The target is an Ariadne domain-containing protein from flowering plants (Mesangiospermae), and the sequence may represent just one of its domains. Its site is a mostly helical surface, with an aromatic and aliphatic center bordered by charged residues and a loop.

Target sequence: MAKDHLDRYVFFYERFVGNQKSRLESDKGLQKTKSEDLAKLRVRYGSSEGELQVITDAWLQIIECRRVLKWSYVYGYYLPESERVKKELFGYLQGEDESGLERLHKCAEQELKSYLQENDATEGFDNFRLKLLGLTKSTQTYFENLVRALENGLSDVDSQ

The starting design is a 63-residue minibinder that meets the site with two helices: MKKEEARKFMAKYAADFIRFEYRLSKLYRKLGDKDYKKYQEEIDKIDDIYEKRFKKAIGVLIK

This is the structural model for those sequences.
Amino acid sequence: MAKDHLDRYVFFYERFVGNQKSRLESDKGLQKTKSEDLAKLRVRYGSSEGELQVITDAWLQIIECRRVLKWSYVYGYYLPESERVKKELFGYLQGEDESGLERLHKCAEQELKSYLQENDATEGFDNFRLKLLGLTKSTQTYFENLVRALENGLSDVDSQ
Amino acid sequence: MKKEEARKFMAKYAADFIRFEYRLSKLYRKLGDKDYKKYQEEIDKIDDIYEKRFKKAIGVLIK
Repeated sequence: MAKDHLDRYVFFYERFVGNQKSRLESDKGLQKTKSEDLAKLRVRYGSSEGELQVITDAWLQIIECRRVLKWSYVYGYYLPESERVKKELFGYLQGEDESGLERLHKCAEQELKSYLQENDATEGFDNFRLKLLGLTKSTQTYFENLVRALENGLSDVDSQ
Repeated sequence: MKKEEARKFMAKYAADFIRFEYRLSKLYRKLGDKDYKKYQEEIDKIDDIYEKRFKKAIGVLIK
């Protein structure tokens, strides 16, 4: 009884705070991208401002999605225990969103680093941009699905 | 109000807040970087207020 309440609180709190922290770090990533990285990438790869916008767009998508996830754990925490089917649908949608966002965030943060490092390897930057664009779009679709489901109160499971 | 009804209300409130933040951020992103940055700063202030409110509400429901 007391253990169950503590477990729910810890699950919520850790994920709420974790997404808030990750969002603040992503805002720093966006600012670094704007103030430093885009200029370096333009010089190194000869990319236009328009070609590099995908990097800025990825960070913006990450920031927006981290905020959604943060508050989605508040939604999950308050969803009544009696709503088992809605909880299962929500958990599925939230999990898809987490997986998609994790892949996007890793790409924007970790893979971008290799193209900022001083080395002779310049190949694959176009493929990286295409990957980042694809991850941004798929993550946007996943989060659109979650937000739309929440707007409808998960009513898809109320149908007879 | 019963505890379960209060939880349902708080869940709906969280969902409405998610919708508001997400839909408006997309709108402001289309309007340009200057407007988007101002929006982000304002929503961060609102997030802080709501975080404090929800932390207090969760503490009450745990007891």

All structures and binding outcomes here are computed, and none has been tested by experiment. Each variant is compared with the parent, the best design so far. Substituted residues belong to the binder, and the partners they touch belong to the target.

The first variant changes Asp47 to Phe and Ile62 to Trp. Asp47 forms salt bridges with Arg67 and Lys70 and hydrogen-bonds to Trp71, while Ile62 rests on Tyr9. The pair is predicted to impair binding. Phe47 lies against Arg67 and Trp71, and Trp62 against target His5, Arg8 and Tyr77. The new packing probably cannot repay the loss of the aspartate's polar bonds.

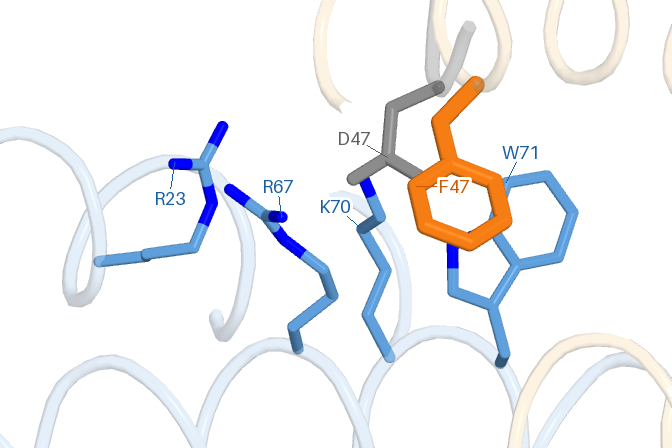
Asp47 to Phe near target Arg67, Lys70 and Trp71, with the old side chain gray, the new one orange and target residues blue. Here and below, any dashes link polar atoms that lie close in one sampled model; a bond that most other predictions lack is treated as absent in the text.

Next come Lys8 to Arg and Glu21 to Ser, at positions touching Pro80 and Arg67 respectively. This variant comes out far ahead in the prediction and becomes the parent. Binder Arg8 keeps Pro80 and adds a salt bridge to Glu83, while Ser21 only grazes Arg67. Binder Arg29 and Glu51 also gain bridges, to Asp57 and Lys70. Better charge pairing is a likely reason, though neither substitution is tested alone.

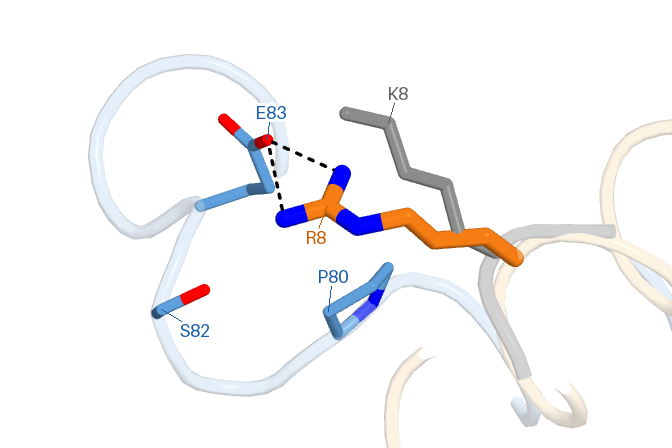
Lys8 to Arg beside target Pro80, Ser82 and Glu83.

Arg19 to Val, Lys26 to Arg, Gln40 to Arg and Ile58 to Glu arrive together. Arg19 touches Glu151, Lys26 bonds to Gln61 and Glu64, Gln40 grazes Ile63, and Ile58 rests on Tyr9 and Phe12. Predicted binding improves, and all four are kept. Val19 reaches Leu150, Arg40 pairs with Asp27, and Glu58 hydrogen-bonds to Tyr9 and Tyr78. These gains apparently outweigh the bonds lost at position 26.

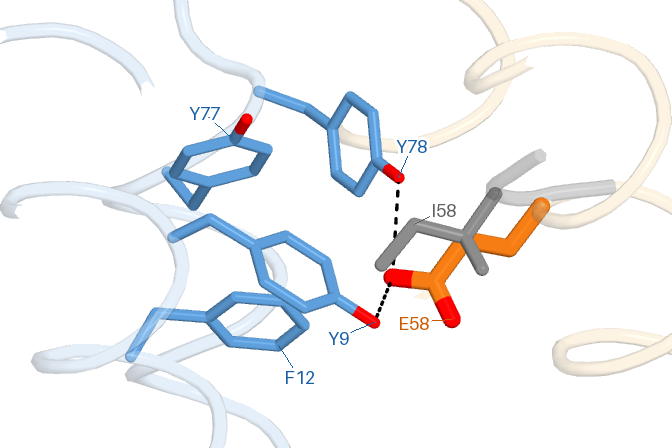
Ile58 to Glu among target Tyr9, Phe12, Tyr77 and Tyr78.

Another variant combines Arg7 to Lys, Tyr13 to Arg, Phe17 to Val and Tyr50 to Phe. Arg7 hydrogen-bonds to the backbone of Tyr77, and all three rings touch Trp71. It falls behind in the prediction. Lys7 loses the backbone bond and Arg13 has no stable partner, although Val17 and Phe50 still meet Trp71. Thinner cover over that tryptophan may contribute.

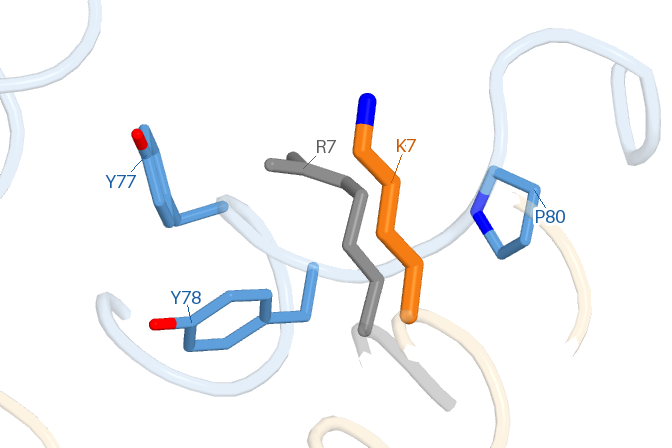
Arg7 to Lys near target Tyr77, Tyr78 and Pro80.

Now consider Met10 to Leu with Asp48 to Lys. Met10 lies against Tyr78, and Asp48 has no lasting target contact. The pair is predicted to improve binding and is carried forward. Leu10 still meets Tyr78 and Lys48 remains free, so local contacts do not explain the gain. Elsewhere, binder Arg8 gains a bond to Ser82, and binder Arg26 to Glu64 and Gln140.

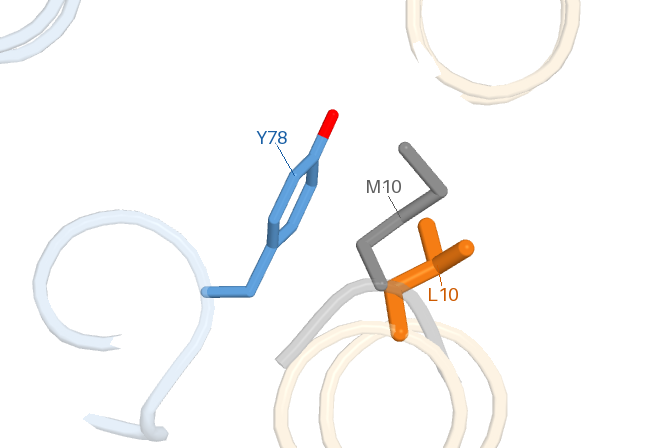
Met10 to Leu beside target Tyr78.

The next substitutions are Ser21 to Thr, Ser25 to Gly, Arg29 to Lys and Ile62 to Asn. Ser21 and Ile62 make only glancing contacts, Ser25 touches Glu64, and Arg29 engages Asp57, Leu60, Gln61 and Glu64. The prediction is about level, so the parent stays. Gly25 and Lys29 disengage, but new hydrogen bonds from Thr21 to Arg67 and from binder Tyr39 to Glu64 may compensate.

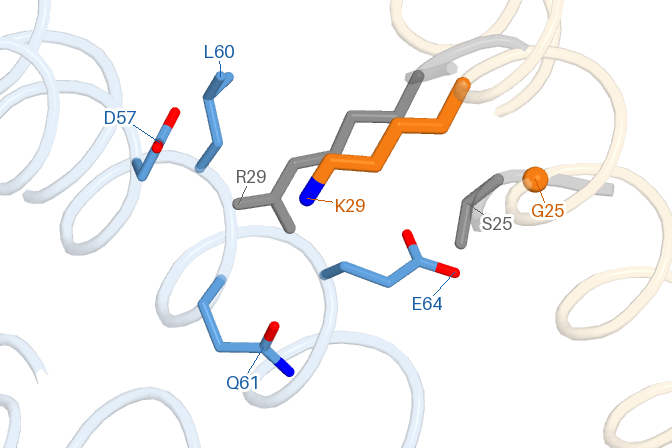
Arg29 to Lys and Ser25 to Gly near target Asp57, Leu60, Gln61 and Glu64.

Val19 to Arg is paired with Glu58 to Asp. In this parent, Val19 touches Val147, Leu150 and Glu151, while Glu58 contacts Tyr9, Tyr77 and Tyr78. The variant comes out behind in the prediction. Arg19 retains only Glu151, and Asp58 hydrogen-bonds to Tyr9 and Tyr78 but gives up its packing. Reduced nonpolar contact at either position could be responsible.

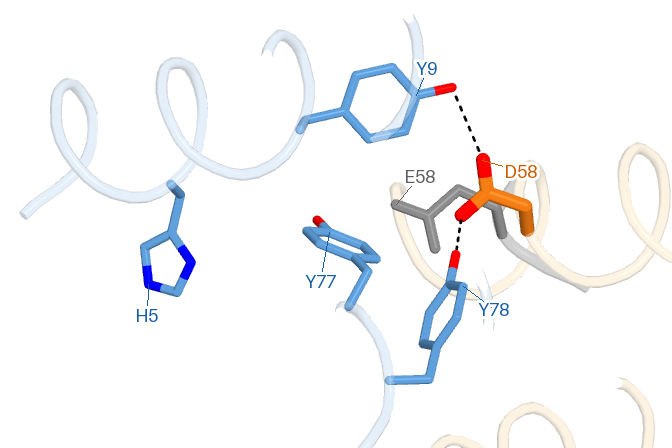
Glu58 to Asp among target Tyr9, Tyr77 and Tyr78.

Ala11 to Ile and Ile18 to Tyr alter the center of the interface. Ala11 sits against Tyr75 and Tyr78, and Ile18 nestles among Val68, Trp71, Ser72 and Leu150. Predicted binding drops sharply. Ile11 keeps only Tyr78, and Tyr18 lies against Arg67 and Trp71. The larger side chains probably do not fit where the helix approaches the target closely.

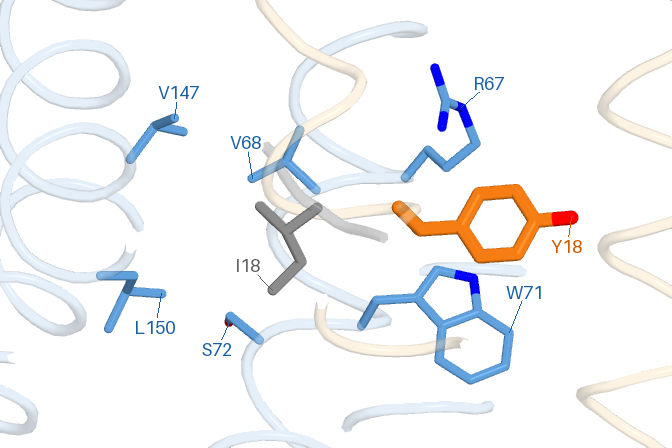
Ile18 to Tyr with target Arg67, Val68, Trp71, Ser72 and Leu150.

With Ala14 to Met and Ser25 to Thr, the contacts at stake are Val74 and Tyr75 for the alanine and Glu64 for the serine. The prediction puts this variant behind. Those contacts survive and Met14 adds Trp71, while binder Ile18 loses Val68 and Ser72. Crowding by the long methionine is possible, but the contacts do not settle the cause.

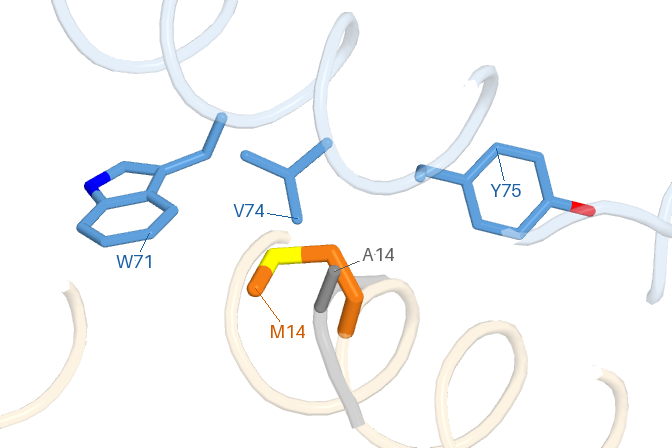
Ala14 to Met beside target Trp71, Val74 and Tyr75.

Take next Tyr13 to Ile, Arg29 to Lys, Lys34 to Glu and Asp44 to Asn. Tyr13 and Lys34 have no stable partners in this parent, Arg29 holds its network around Asp57 and Glu64, and Asp44 bridges target Arg23 and Arg67. Predicted binding hardly moves, and the parent remains. Lys29 keeps only Asp57, and Asn44 hydrogen-bonds to target Arg23. Binder Tyr39 again picks up Glu64, perhaps offsetting the lost bridges.

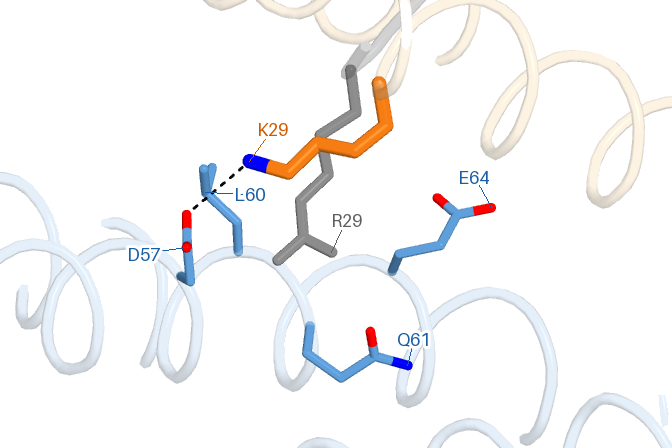
Arg29 to Lys near target Asp57, Leu60, Gln61 and Glu64.

Asp44 to Asn recurs alongside Glu4 to Lys. Asp44 holds its two arginines, and Glu4 touches Pro80 and hydrogen-bonds to Ser82. The predicted result is roughly a tie, and neither change is kept. Asn44 again bonds to target Arg23, while Lys4 merely brushes Ser82. Neither acidic side chain seems essential.

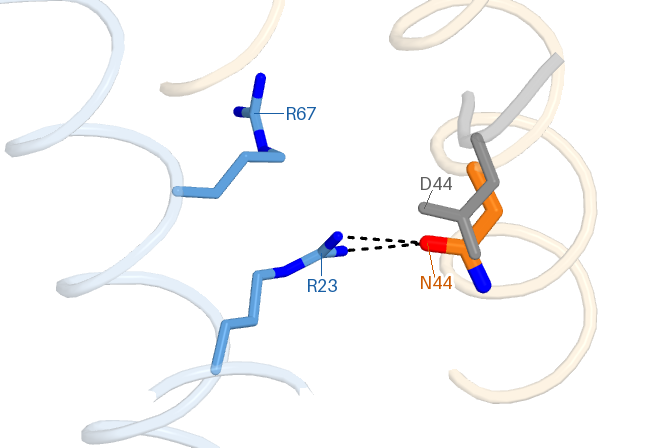
Asp44 to Asn beside target Arg23 and Arg67.

Ala14 to Glu comes with Arg23 to Leu. Ala14 rests on Val74 and Tyr75, and binder Arg23 bridges Glu144 and Glu151. Together they are predicted to impair binding. Glu14 adds contact with Trp71, and Leu23 loses touch with the target. A carboxylate in nonpolar surroundings and the missing bridges are both plausible costs.

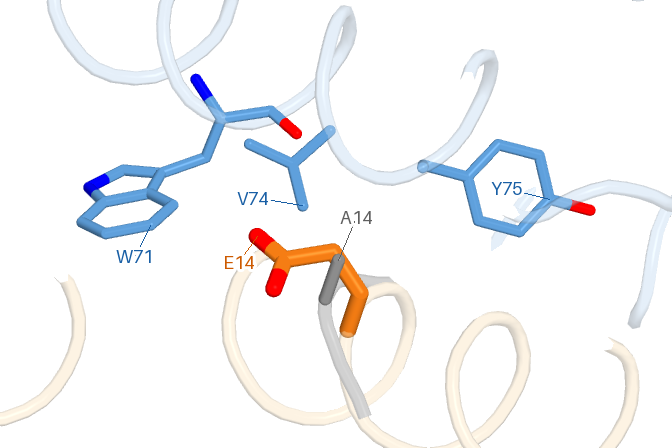
Ala14 to Glu beside target Trp71, Val74 and Tyr75.

Another combination is Glu4 to Tyr, Ile18 to Phe, Asp44 to Ser and Glu58 to His. The old residues engage, respectively, the target's loop, the pocket beside Trp71, the arginine pair and the tyrosines around Tyr77. This variant lands far behind in the prediction. The binder shifts on the target, Tyr4 disengages, and Ser44 and His58 keep only part of the old bonding. Phe18 settles on Arg67 and Trp71 just as Tyr18 did, suggesting that the pocket excludes rings.

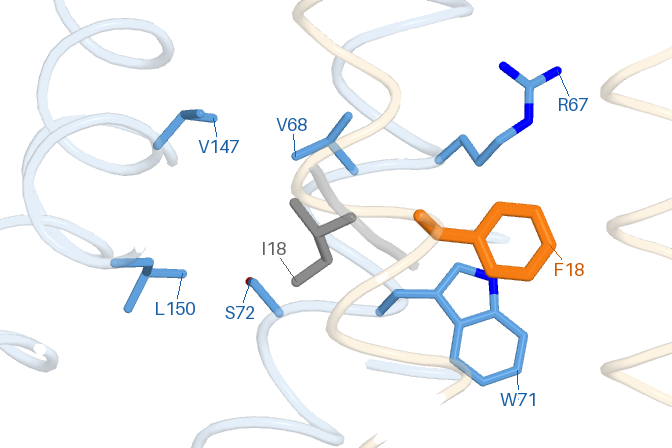
Ile18 to Phe with target Arg67, Val68, Trp71, Ser72 and Leu150.

Ile43 to Arg and Asp44 to Glu change neighbors that both contact Arg67, with Asp44 also bridging target Arg23. Modelled binding suffers. Arg43 pairs with Asp27 but sits near both target arginines, while Glu44 keeps target Arg23 but approaches Asp27. Binder Arg40 also loses its bridge. Repulsion between like charges probably outweighs the new pairing.

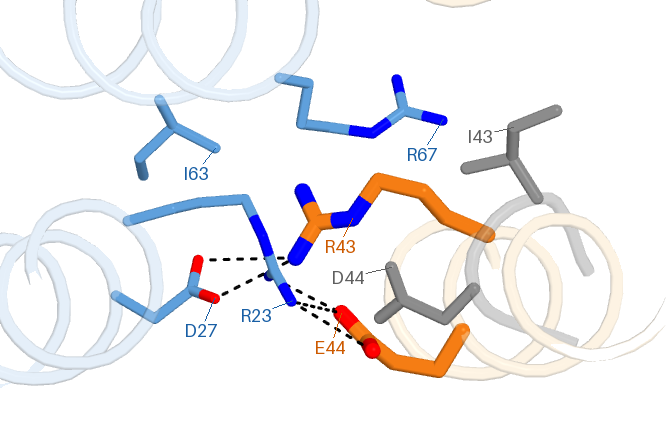
Ile43 to Arg and Asp44 to Glu near target Arg23, Asp27 and Arg67.

Now come Arg8 to Tyr, Ala11 to Arg, Ile18 to Met and Arg29 to Gln. Binder Arg8 grips the loop, Ala11 meets Tyr75 and Tyr78, Ile18 fills its pocket, and Arg29 bridges Asp57 and Glu64. The set trails the parent in the prediction. Met18 stays in the pocket and Arg11 extends to Leu79 and Pro80, but Tyr8 lets go and Gln29 retains only Leu60. The lost salt bridges may be the cost.

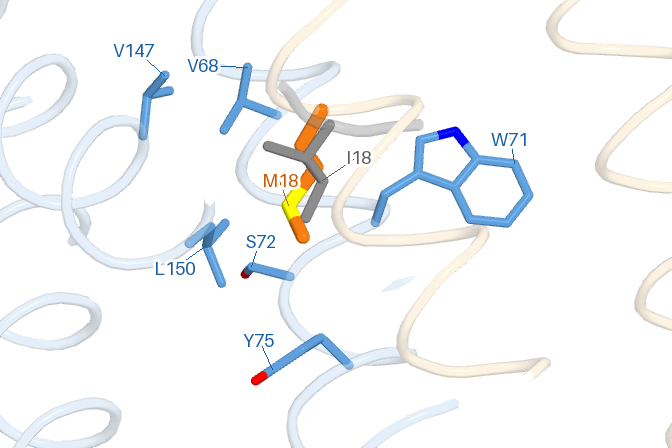
Ile18 to Met among target Val68, Trp71, Ser72, Tyr75 and Leu150.

Ala14 to Val is joined by Tyr36 to Gln. Ala14 touches Val74 and Tyr75, while Tyr36 rests on Leu60 and hydrogen-bonds to Glu64. The prediction is essentially unchanged, and the parent stands. Val14 adds Trp71, whereas Gln36 scarcely reaches Leu60. Both changes may be tolerated, or their effects may cancel.

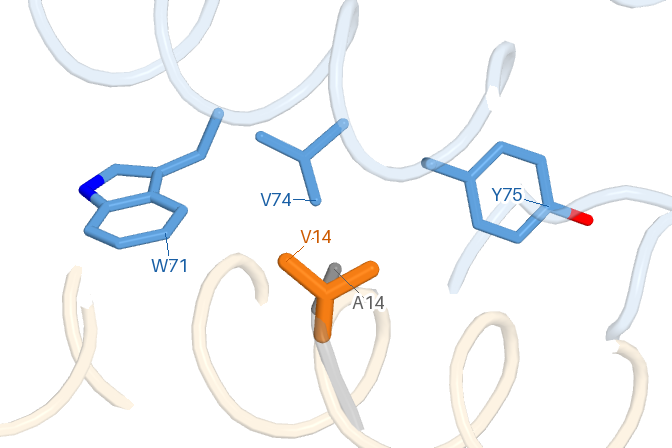
Ala14 to Val beside target Trp71, Val74 and Tyr75.

Ile43 to Asp, Asp47 to Ser, Tyr50 to Leu and Glu51 to Asp run along the second helix, where the old residues together contact Phe16, Arg67, Lys70 and Trp71. The set is predicted to impair binding. Asp43 bridges target Arg23 and Arg67, and Asp51 keeps Lys70, but Ser47 and Leu50 hardly reach the target. Lost packing and bonding around Trp71 is a likely explanation.

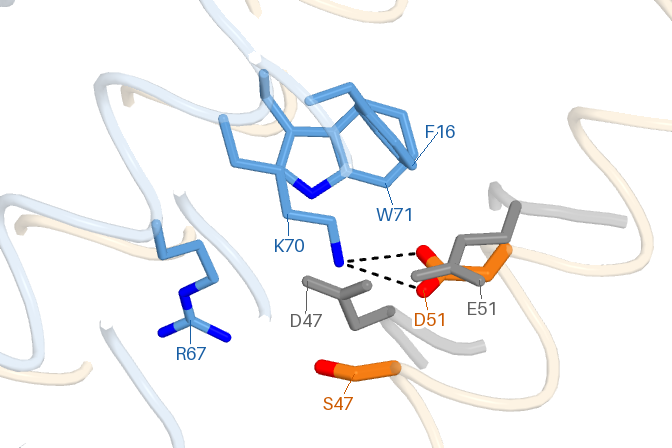
Glu51 to Asp and Asp47 to Ser near target Phe16, Arg67, Lys70 and Trp71.

The best design overall carries Lys8 to Arg, Met10 to Leu, Arg19 to Val, Glu21 to Ser, Lys26 to Arg, Gln40 to Arg, Asp48 to Lys and Ile58 to Glu. It comes out far ahead of the start in the prediction, with a confidently modelled interface.

Final sequence: MKKEEARRFLAKYAADFIVFSYRLSRLYRKLGDKDYKKYREEIDKIDKIYEKRFKKAEGVLIK

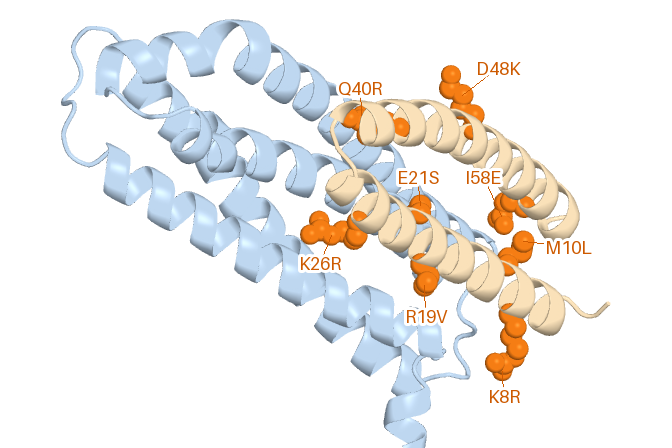
The final complex, with the target pale blue, the binder pale orange and side chains that differ from the start as orange spheres.

Because every variant combines substitutions, lessons about single positions are inferences. At the center, the predictions favor close nonpolar packing on target Trp71, Val74, Tyr75, Tyr78 and Leu150. The binder supplies this with Ile18, small residues at 11 and 14, aliphatic ones at 10 and 19, and rings at 17, 50 and 54. Around the rim, they favor complementary polar groups: binder Arg8 for Glu83, binder Arg23 for Glu144 and Glu151, Arg40 for Asp27, Asp47 and Glu51 for the basic patch at Lys70, and Glu58 for the tyrosines. Binder positions 4, 29, 36 and 44 appear more forgiving. The predictions argue against rings at 18, long or charged side chains at 14, positive charge at 43, and giving up the carboxylate at 47.